Mutating a minibinder against superoxide reductase

Target, superoxide reductase: MDAFGEIFQTADWKTEKHVPVIDCDDKVKSGEIFQVKTTVGKEIAHPNTTEHHIRWISLYFRPEGAKFPFEIGRFEFNAHGESVDGPNKGPIYTNHSVTTSMKINQPGTIYATSFCNIHGLWKSEKAIGIM

Starting binder: GYKPSSREAKLLAFLRSNPNYDRYMKSPALRKKLVEDFMAEDILQVMSTPEFQAMSEKEQEKTLKGIEKEYADILKRLNR

A model of the two together, with the target as the first chain:
């Protein structure tokens, strides 16, 4: 078992509620730009308040057969109604969904993490092929 | 004087700005889990860098153990 796979196995304690949903085609054309949408709260709504929200979603791509992934990006959700006048008095709430565009030249797996400010780290993955 | 690392500074900022700060400070179990979750994401990010991937297996192991030790020390300071 490689070190990356060991981390994802040790995260089985976090595979339920708050799991980020990775939406993209199952197969894409090599070198052609495609979109990946990653959402917390897609099926069951997640709270989105100053007190209870998602801090970030991180994305990685591990080519098939590769020992290590590549980092795609980390998307911070930094606004959840914060205000000097108290919680939930602010003008903006970041929705806990992010759409990214990318291209790949090998099949592999997209990995996502999400971090809830109360319930911690959650992880998911989706295989993606080349057509 | 002691200066926290970038990792400790980020974790402390998260705690200080968290409306659930008191819950974390009253629960050693929640603090331990917070540290473990921050460590897991940091290790994932480090493993994804070209610099880490270019290391020998021994250097990779030393790097990961160093991160684990850093977070163990952070947890010890949080528990004081």
């Amino acid at each position: 078992m490689d070190a990356f796979g060991e981390i994802f196995q040790t995260a089985d304690w976090k595979t339920e509620k708050h799991v980020p949903v990775i939406d993209c085609d199952d197969k894409v054309k090599s070198g052609e730009i495609f979109q990946v949408k990653t959402t917390v709260g897609k099926e069951i709504a997640h709270p989105n308040t100053t007190e209870h929200h998602i801090r970030w979603i991180s994305l990685y791509f591990r080519p098939e057969g590769a020992k290590f992934p590549f980092e795609i990006g980390r998307f911070e959700f930094n606004a959840h109604g914060e205000s000097v006048d108290g919680p939930n008095k602010g003008p903006i709430y970041t929705n806990h969904s992010v759409t990214t565009s990318m291209k790949i030249n090998q099949p592999g797996t997209i990995y996502a993490t999400s971090f809830c400010n109360i319930h911690g780290l959650w992880k998911s993955e989706k295989a993606i092929g080349i057509m | 004087g002691y200066k926290p690392s970038s990792r400790e500074a980020k974790l402390l900022a998260f705690l200080r700005s968290n409306p659930n700060y008191d819950r974390y400070m009253k629960s050693p179990a929640l603090r331990k889990k917070l540290v473990e979750d921050f460590m897991a994401e940091d290790i994932l990010q480090v493993m994804s860098t070209p610099e880490f991937q270019a290391m020998s297996e021994k250097e990779q192991e030393k790097t990961l153990k160093g991160i684990e030790k850093e977070y163990a020390d952070i947890l010890k300071r949080l528990n004081r």

All structures and binding changes here were computed, and none was measured.

Trial 1 made D37->E in helix 3 and E57->W and Q60->R in helix 5. D37 had hydrogen-bonded to the target's L121 backbone, E57 had paired with target K67, and Q60 had rested on target F68. The variant looked like a far worse binder in the prediction. It could not be placed reliably, so contacts offered no explanation. The starting binder remained the working design.

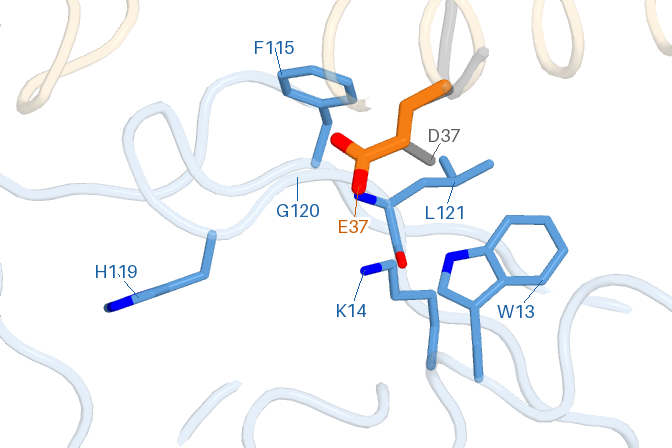
D37->E overlaid on the earlier pose near target F115 and L121, with the old side chain gray, the new one orange and target residues blue. Each close-up shows one of several predicted models, with close polar atoms joined by dashes; the text follows the consensus of the predictions, so the two can differ.

Trial 2 combined R23->K in helix 2 with D37->E and E41->D in helix 3. R23 had grazed target I118, D37 had held target L121, and E41 had hydrogen-bonded to target W56, S58, Y60 and T113. Predicted binding was on par with the working design, which was kept. E37 lay against target I7, F115, G120 and L121, while D41 formed a salt bridge with target R74, possibly offsetting the lost hydrogen bonds.

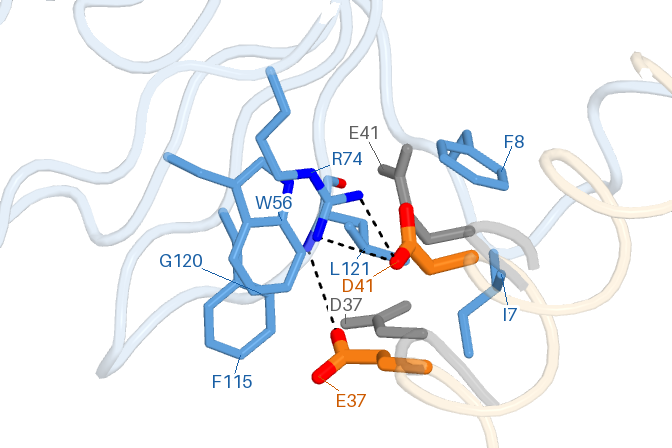
E41->D and D37->E near target W56, R74, F115 and L121.

Trial 3 made F14->Y in helix 1, N20->L in the following loop, and D37->Y. F14 had touched target R55, F115 and N117, while N20 and D37 had bonded to the target backbone at E51 and L121. The mutations appeared to impair modelled binding and were dropped. All three new side chains met the target, but both backbone hydrogen bonds vanished, a likely cost.

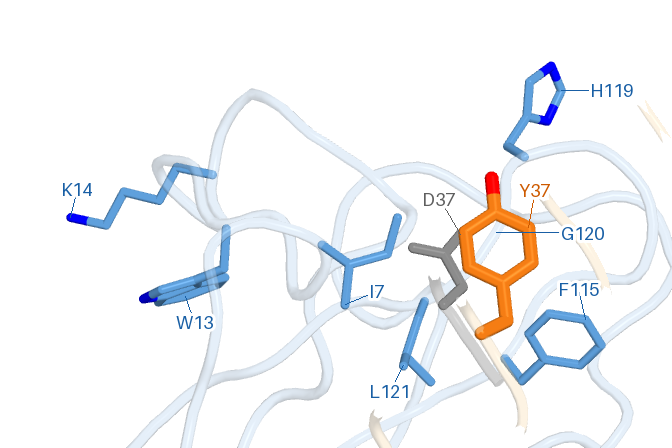
D37->Y near target I7, F115, G120 and L121.

Trial 4 made F14->A, Q45->F and E57->Q. F14 had leaned on target F115, Q45 in helix 3 had brushed target Y60 and E71, and E57 had paired with target K67. Computed binding was severely impaired, and the set was discarded. No dependable pose emerged, though removing an aromatic contact and a salt bridge together may have been too much.

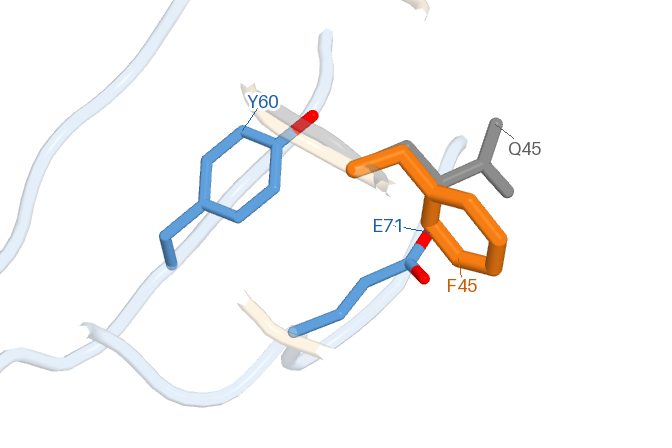
Q45->F overlaid on the earlier pose beside target Y60 and E71.

Trial 5 made R23->I, L44->V and Q53->S. R23 had skimmed target I118, L44 in helix 3 had sat among target F4, I7, F8 and Y60, and Q53 in helix 4 had met target F68 and the P69 backbone. According to the prediction, the variant bound far worse than the working design. Its placement was uncertain. Valine may be too short for that hydrophobic patch, but it was not tested alone.

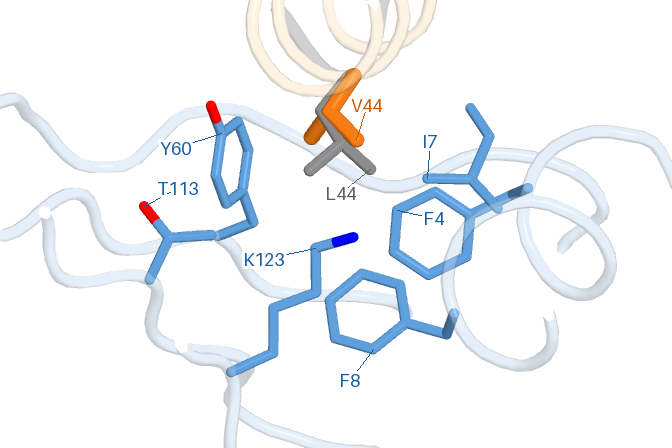
L44->V overlaid on the earlier pose among target F4, I7, F8 and Y60.

Trial 6 made E36->D, E41->D and Q45->R along helix 3. E36 had lacked a lasting partner, E41 had hydrogen-bonded around target W56, and Q45 had just reached target Y60 and E71. The variant was predicted to enhance affinity and became the working design. D41 paired with target R74 and R45 with target E71, while D36 stayed free. R45 also lay against target R74, where D41 plausibly eased the repulsion between the arginines. Since E41->D brought no net gain in trial 2, the complementary pair of charges seemed the likelier cause.

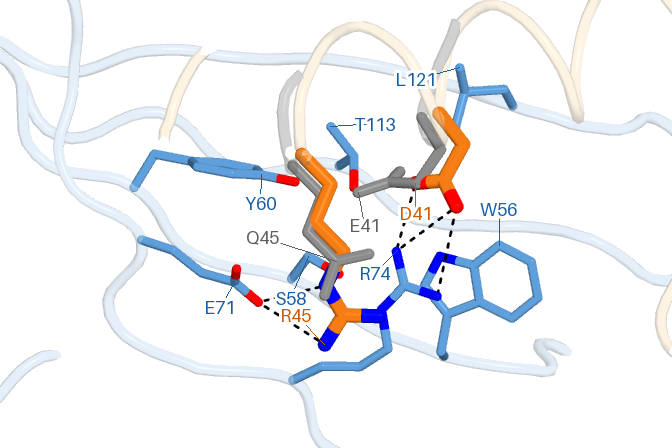
E41->D and Q45->R facing target W56, E71 and R74.

Trial 7 made L34->Y and D37->N in helix 3. Both old residues had touched target F115, and D37 had also held target L121. The variant looked like a better binder in the model and was carried forward. Y34 hydrogen-bonded to the target's N117 backbone, N37 kept the aspartate's contacts, and binder K33 reached the target's I118 backbone. These bonds may have outweighed those lost by binder N18 and N20, though neither mutation was isolated.

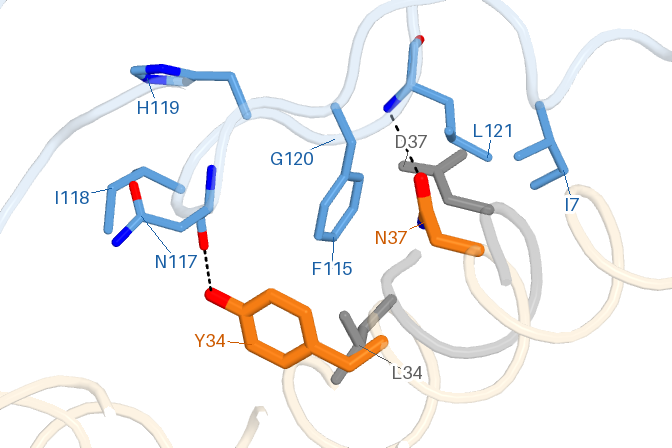
D37->N and L34->Y beside target F115, N117, I118 and L121.

Trial 8 made Y2->E near the N-terminus and K10->R in helix 1. Y2 had grazed target E71, and K10 had no regular partner. Predicted binding matched that of the working design, which stayed. E2 made no lasting contact, and R10 approached target R74, a like charge that presumably offered nothing.

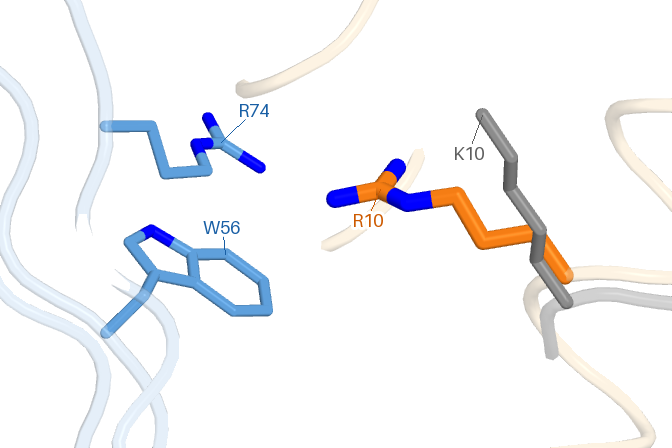
K10->R near target W56 and R74.

Trial 9 paired K10->R with N20->Q. K10 had been free, and N20 now only brushed target E51. The pair appeared to have no effect on computed binding and was not kept. R10 again neared target R74 and Q20 skimmed target I118, probably too lightly to matter.

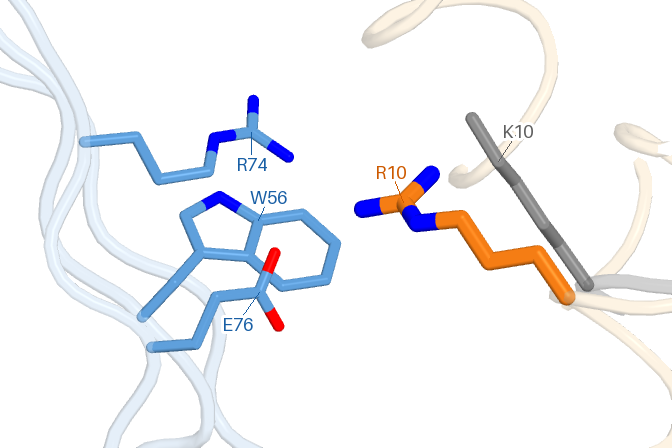
K10->R near target W56, R74 and E76.

Trial 10 made N37->Q and R45->Q. N37 had contacted target F115 and the L121 backbone, and R45 had paired with target E71. Modelled binding was greatly impaired, so both were reverted. Q37 touched target I7 and L121 without the backbone bond, and Q45 reduced the salt bridge to a hydrogen bond. Binder K33 and Y34 also lost their bonds to the target backbone. Either mutation could have been responsible.

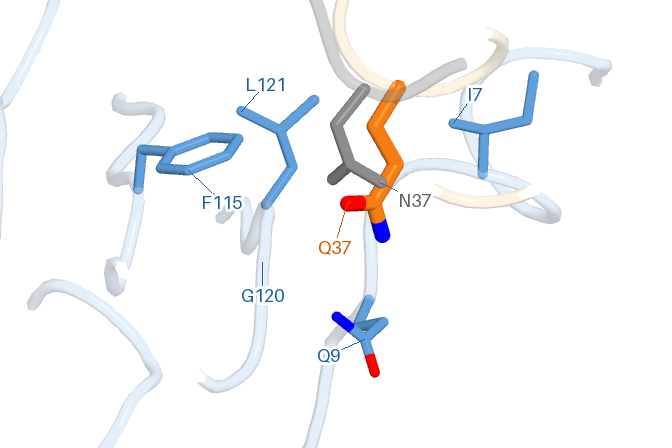
N37->Q near target I7, F115 and L121.

Trial 11 made N18->Y, in the loop after helix 1, and R45->W. N18 had bonded to the target's E51 backbone, and R45 had met target E71 and R74. The prediction had the variant binding far worse than the working design. No trustworthy pose resulted, but bulky aromatics may suit these polar sites poorly.

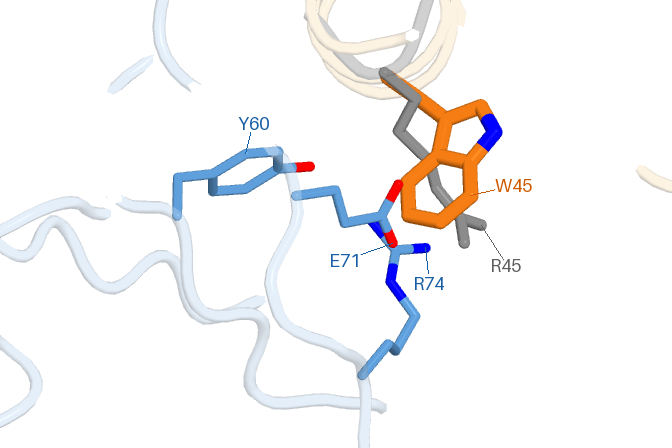
R45->W overlaid on the earlier pose near target Y60, E71 and R74.

Trial 12 made R45->M and Q60->Y. R45 had paired with target E71, and Q60 had grazed target F68. The variant was predicted to lower affinity sharply and was dropped. Y60 lay on target F68 and hydrogen-bonded to K67, but M45 scarcely reached the target. As in trial 10, the missing salt bridge was a likely contributor.

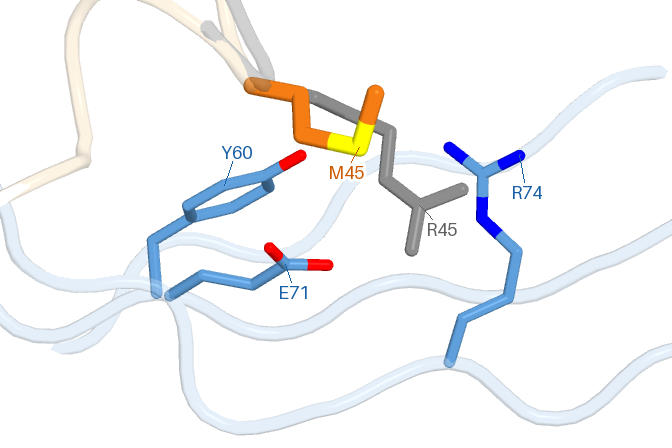
R45->M near target Y60, E71 and R74.

Trial 13 combined N20->Q with P50->V and E51->R in the binder's helix 4. Of the old residues, only N20 had reached the target, faintly, at its E51. In the model, the variant looked neither better nor worse, and it was set aside. V50 brushed target F70 while Q20 and R51 stayed free, consistent with peripheral changes.

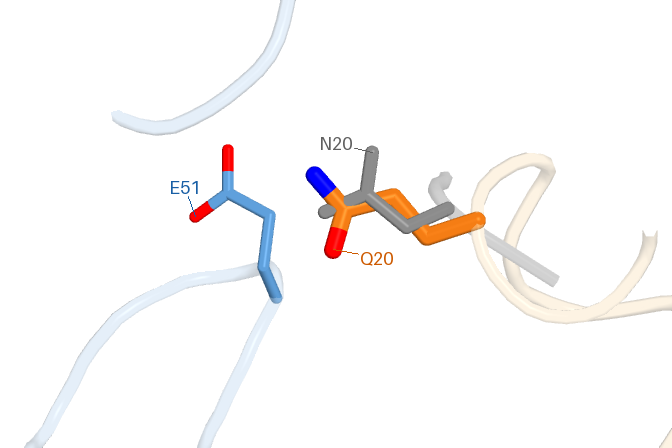
N20->Q beside target E51.

Trial 14 made the loop mutations P19->A and N20->Q. P19 had rested on target T50 and E51, and N20 had skimmed the latter. Expected binding was level with the working design, which was retained. A19 kept only target E51, Q20 grazed target I118, and binder N18 regained the target's N117 backbone, perhaps balancing the lost packing.

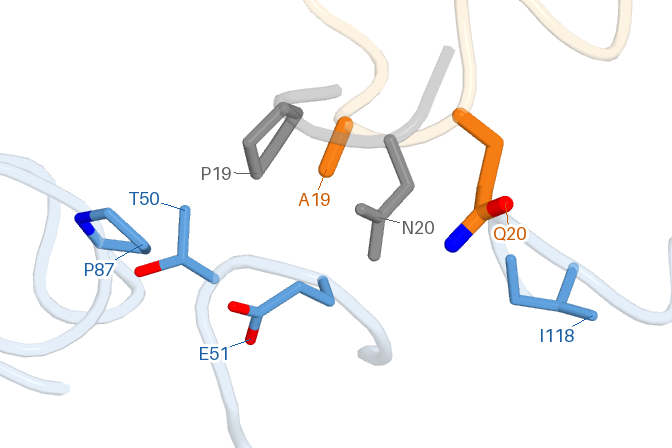
P19->A and N20->Q near target T50, E51 and I118.

Trial 15 paired N20->Q with Y24->I in helix 2. The old residues had lightly touched target E51 and I118, respectively. The pair appeared to improve predicted binding and entered the working design. Q20 bonded to the target's E51 backbone and lay on I118, while binder S17 and N18 bonded to target R55 and N117. I24 made no lasting contact. Because earlier N20->Q combinations were neutral, replacing the tyrosine may have let the loop settle against the target.

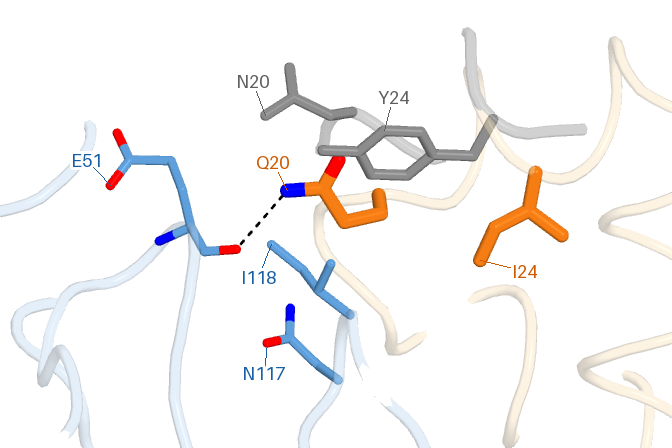
N20->Q and Y24->I near target E51, N117 and I118, with the old binder overlaid on the new pose.

Trial 16 made L44->F, R45->S and Q53->R. L44 had nestled among target A3, F4, F8 and Y60, R45 had paired with target E71, and Q53 had held target F68 and P69. Computed binding was badly impaired, and the set was discarded. With no reliable pose, crowding at position 44 and lost polar contacts remained guesses.

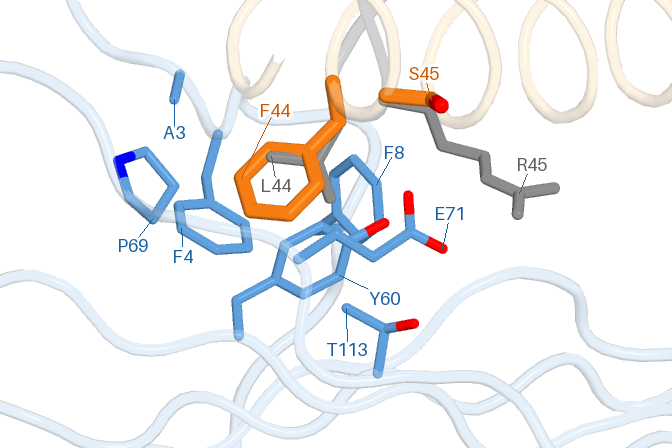
L44->F and R45->S overlaid on the earlier pose near target F4, F8, Y60 and E71.

Trial 17 made F14->I and S17->H in helix 1. F14 had lain against target W56 and F115, and S17 had hydrogen-bonded to target R55. According to the prediction, the variant bound far worse than the working design. I14 only skimmed target R55 and W56, H17 found no partner, and binder Q20 lost its backbone bond. Losing the aromatic ring, the small serine or both probably loosened this edge.

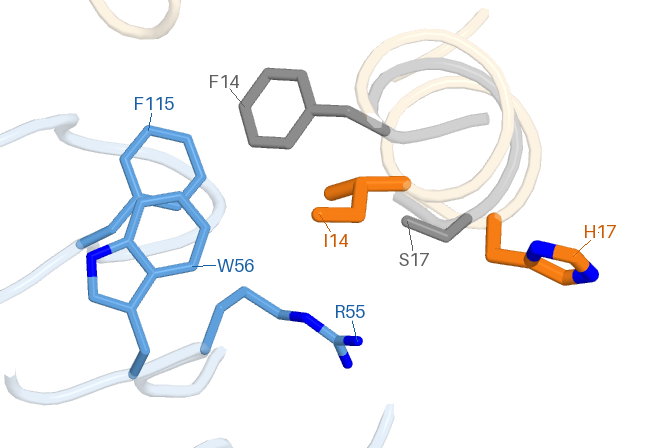
F14->I and S17->H near target R55, W56 and F115.

The best design came from trial 15 and was predicted to bind far better than the start, with a confidently modelled interface. It carried N20->Q, Y24->I, L34->Y, E36->D, D37->N, E41->D and Q45->R.

Final binder: GYKPSSREAKLLAFLRSNPQYDRIMKSPALRKKYVDNFMADDILRVMSTPEFQAMSEKEQEKTLKGIEKEYADILKRLNR

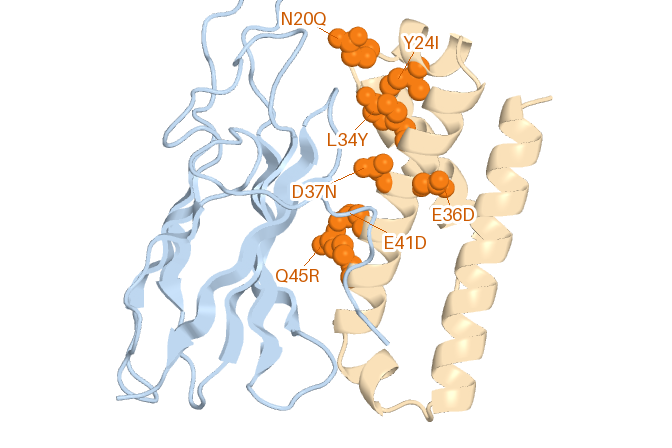
The final complex, with the target pale blue, the binder pale orange and the mutated side chains as orange spheres.

The predictions favored an interface centered on the binder's helix 3, with an acidic D41 and a basic R45 opposite target R74 and E71. Beside them, a medium-sized hydrophobic L44 covered target F4, F8 and Y60, while M47, F52 and Q53 surrounded target F68. They also favored an aromatic F14 against target W56 and F115, a small polar S17 at target R55, and hydrogen bonds from N18, Q20, K33, Y34 and N37 to the target backbone at E51, N117, I118 and L121.

They disfavored every combination that replaced F14, L44, R45 or Q53, although those mutations were never tested singly. Longer side chains at position 37 lost its backbone bond wherever a pose was obtained, and changes at peripheral binder positions 2, 10, 50 and 51 brought no predicted gain.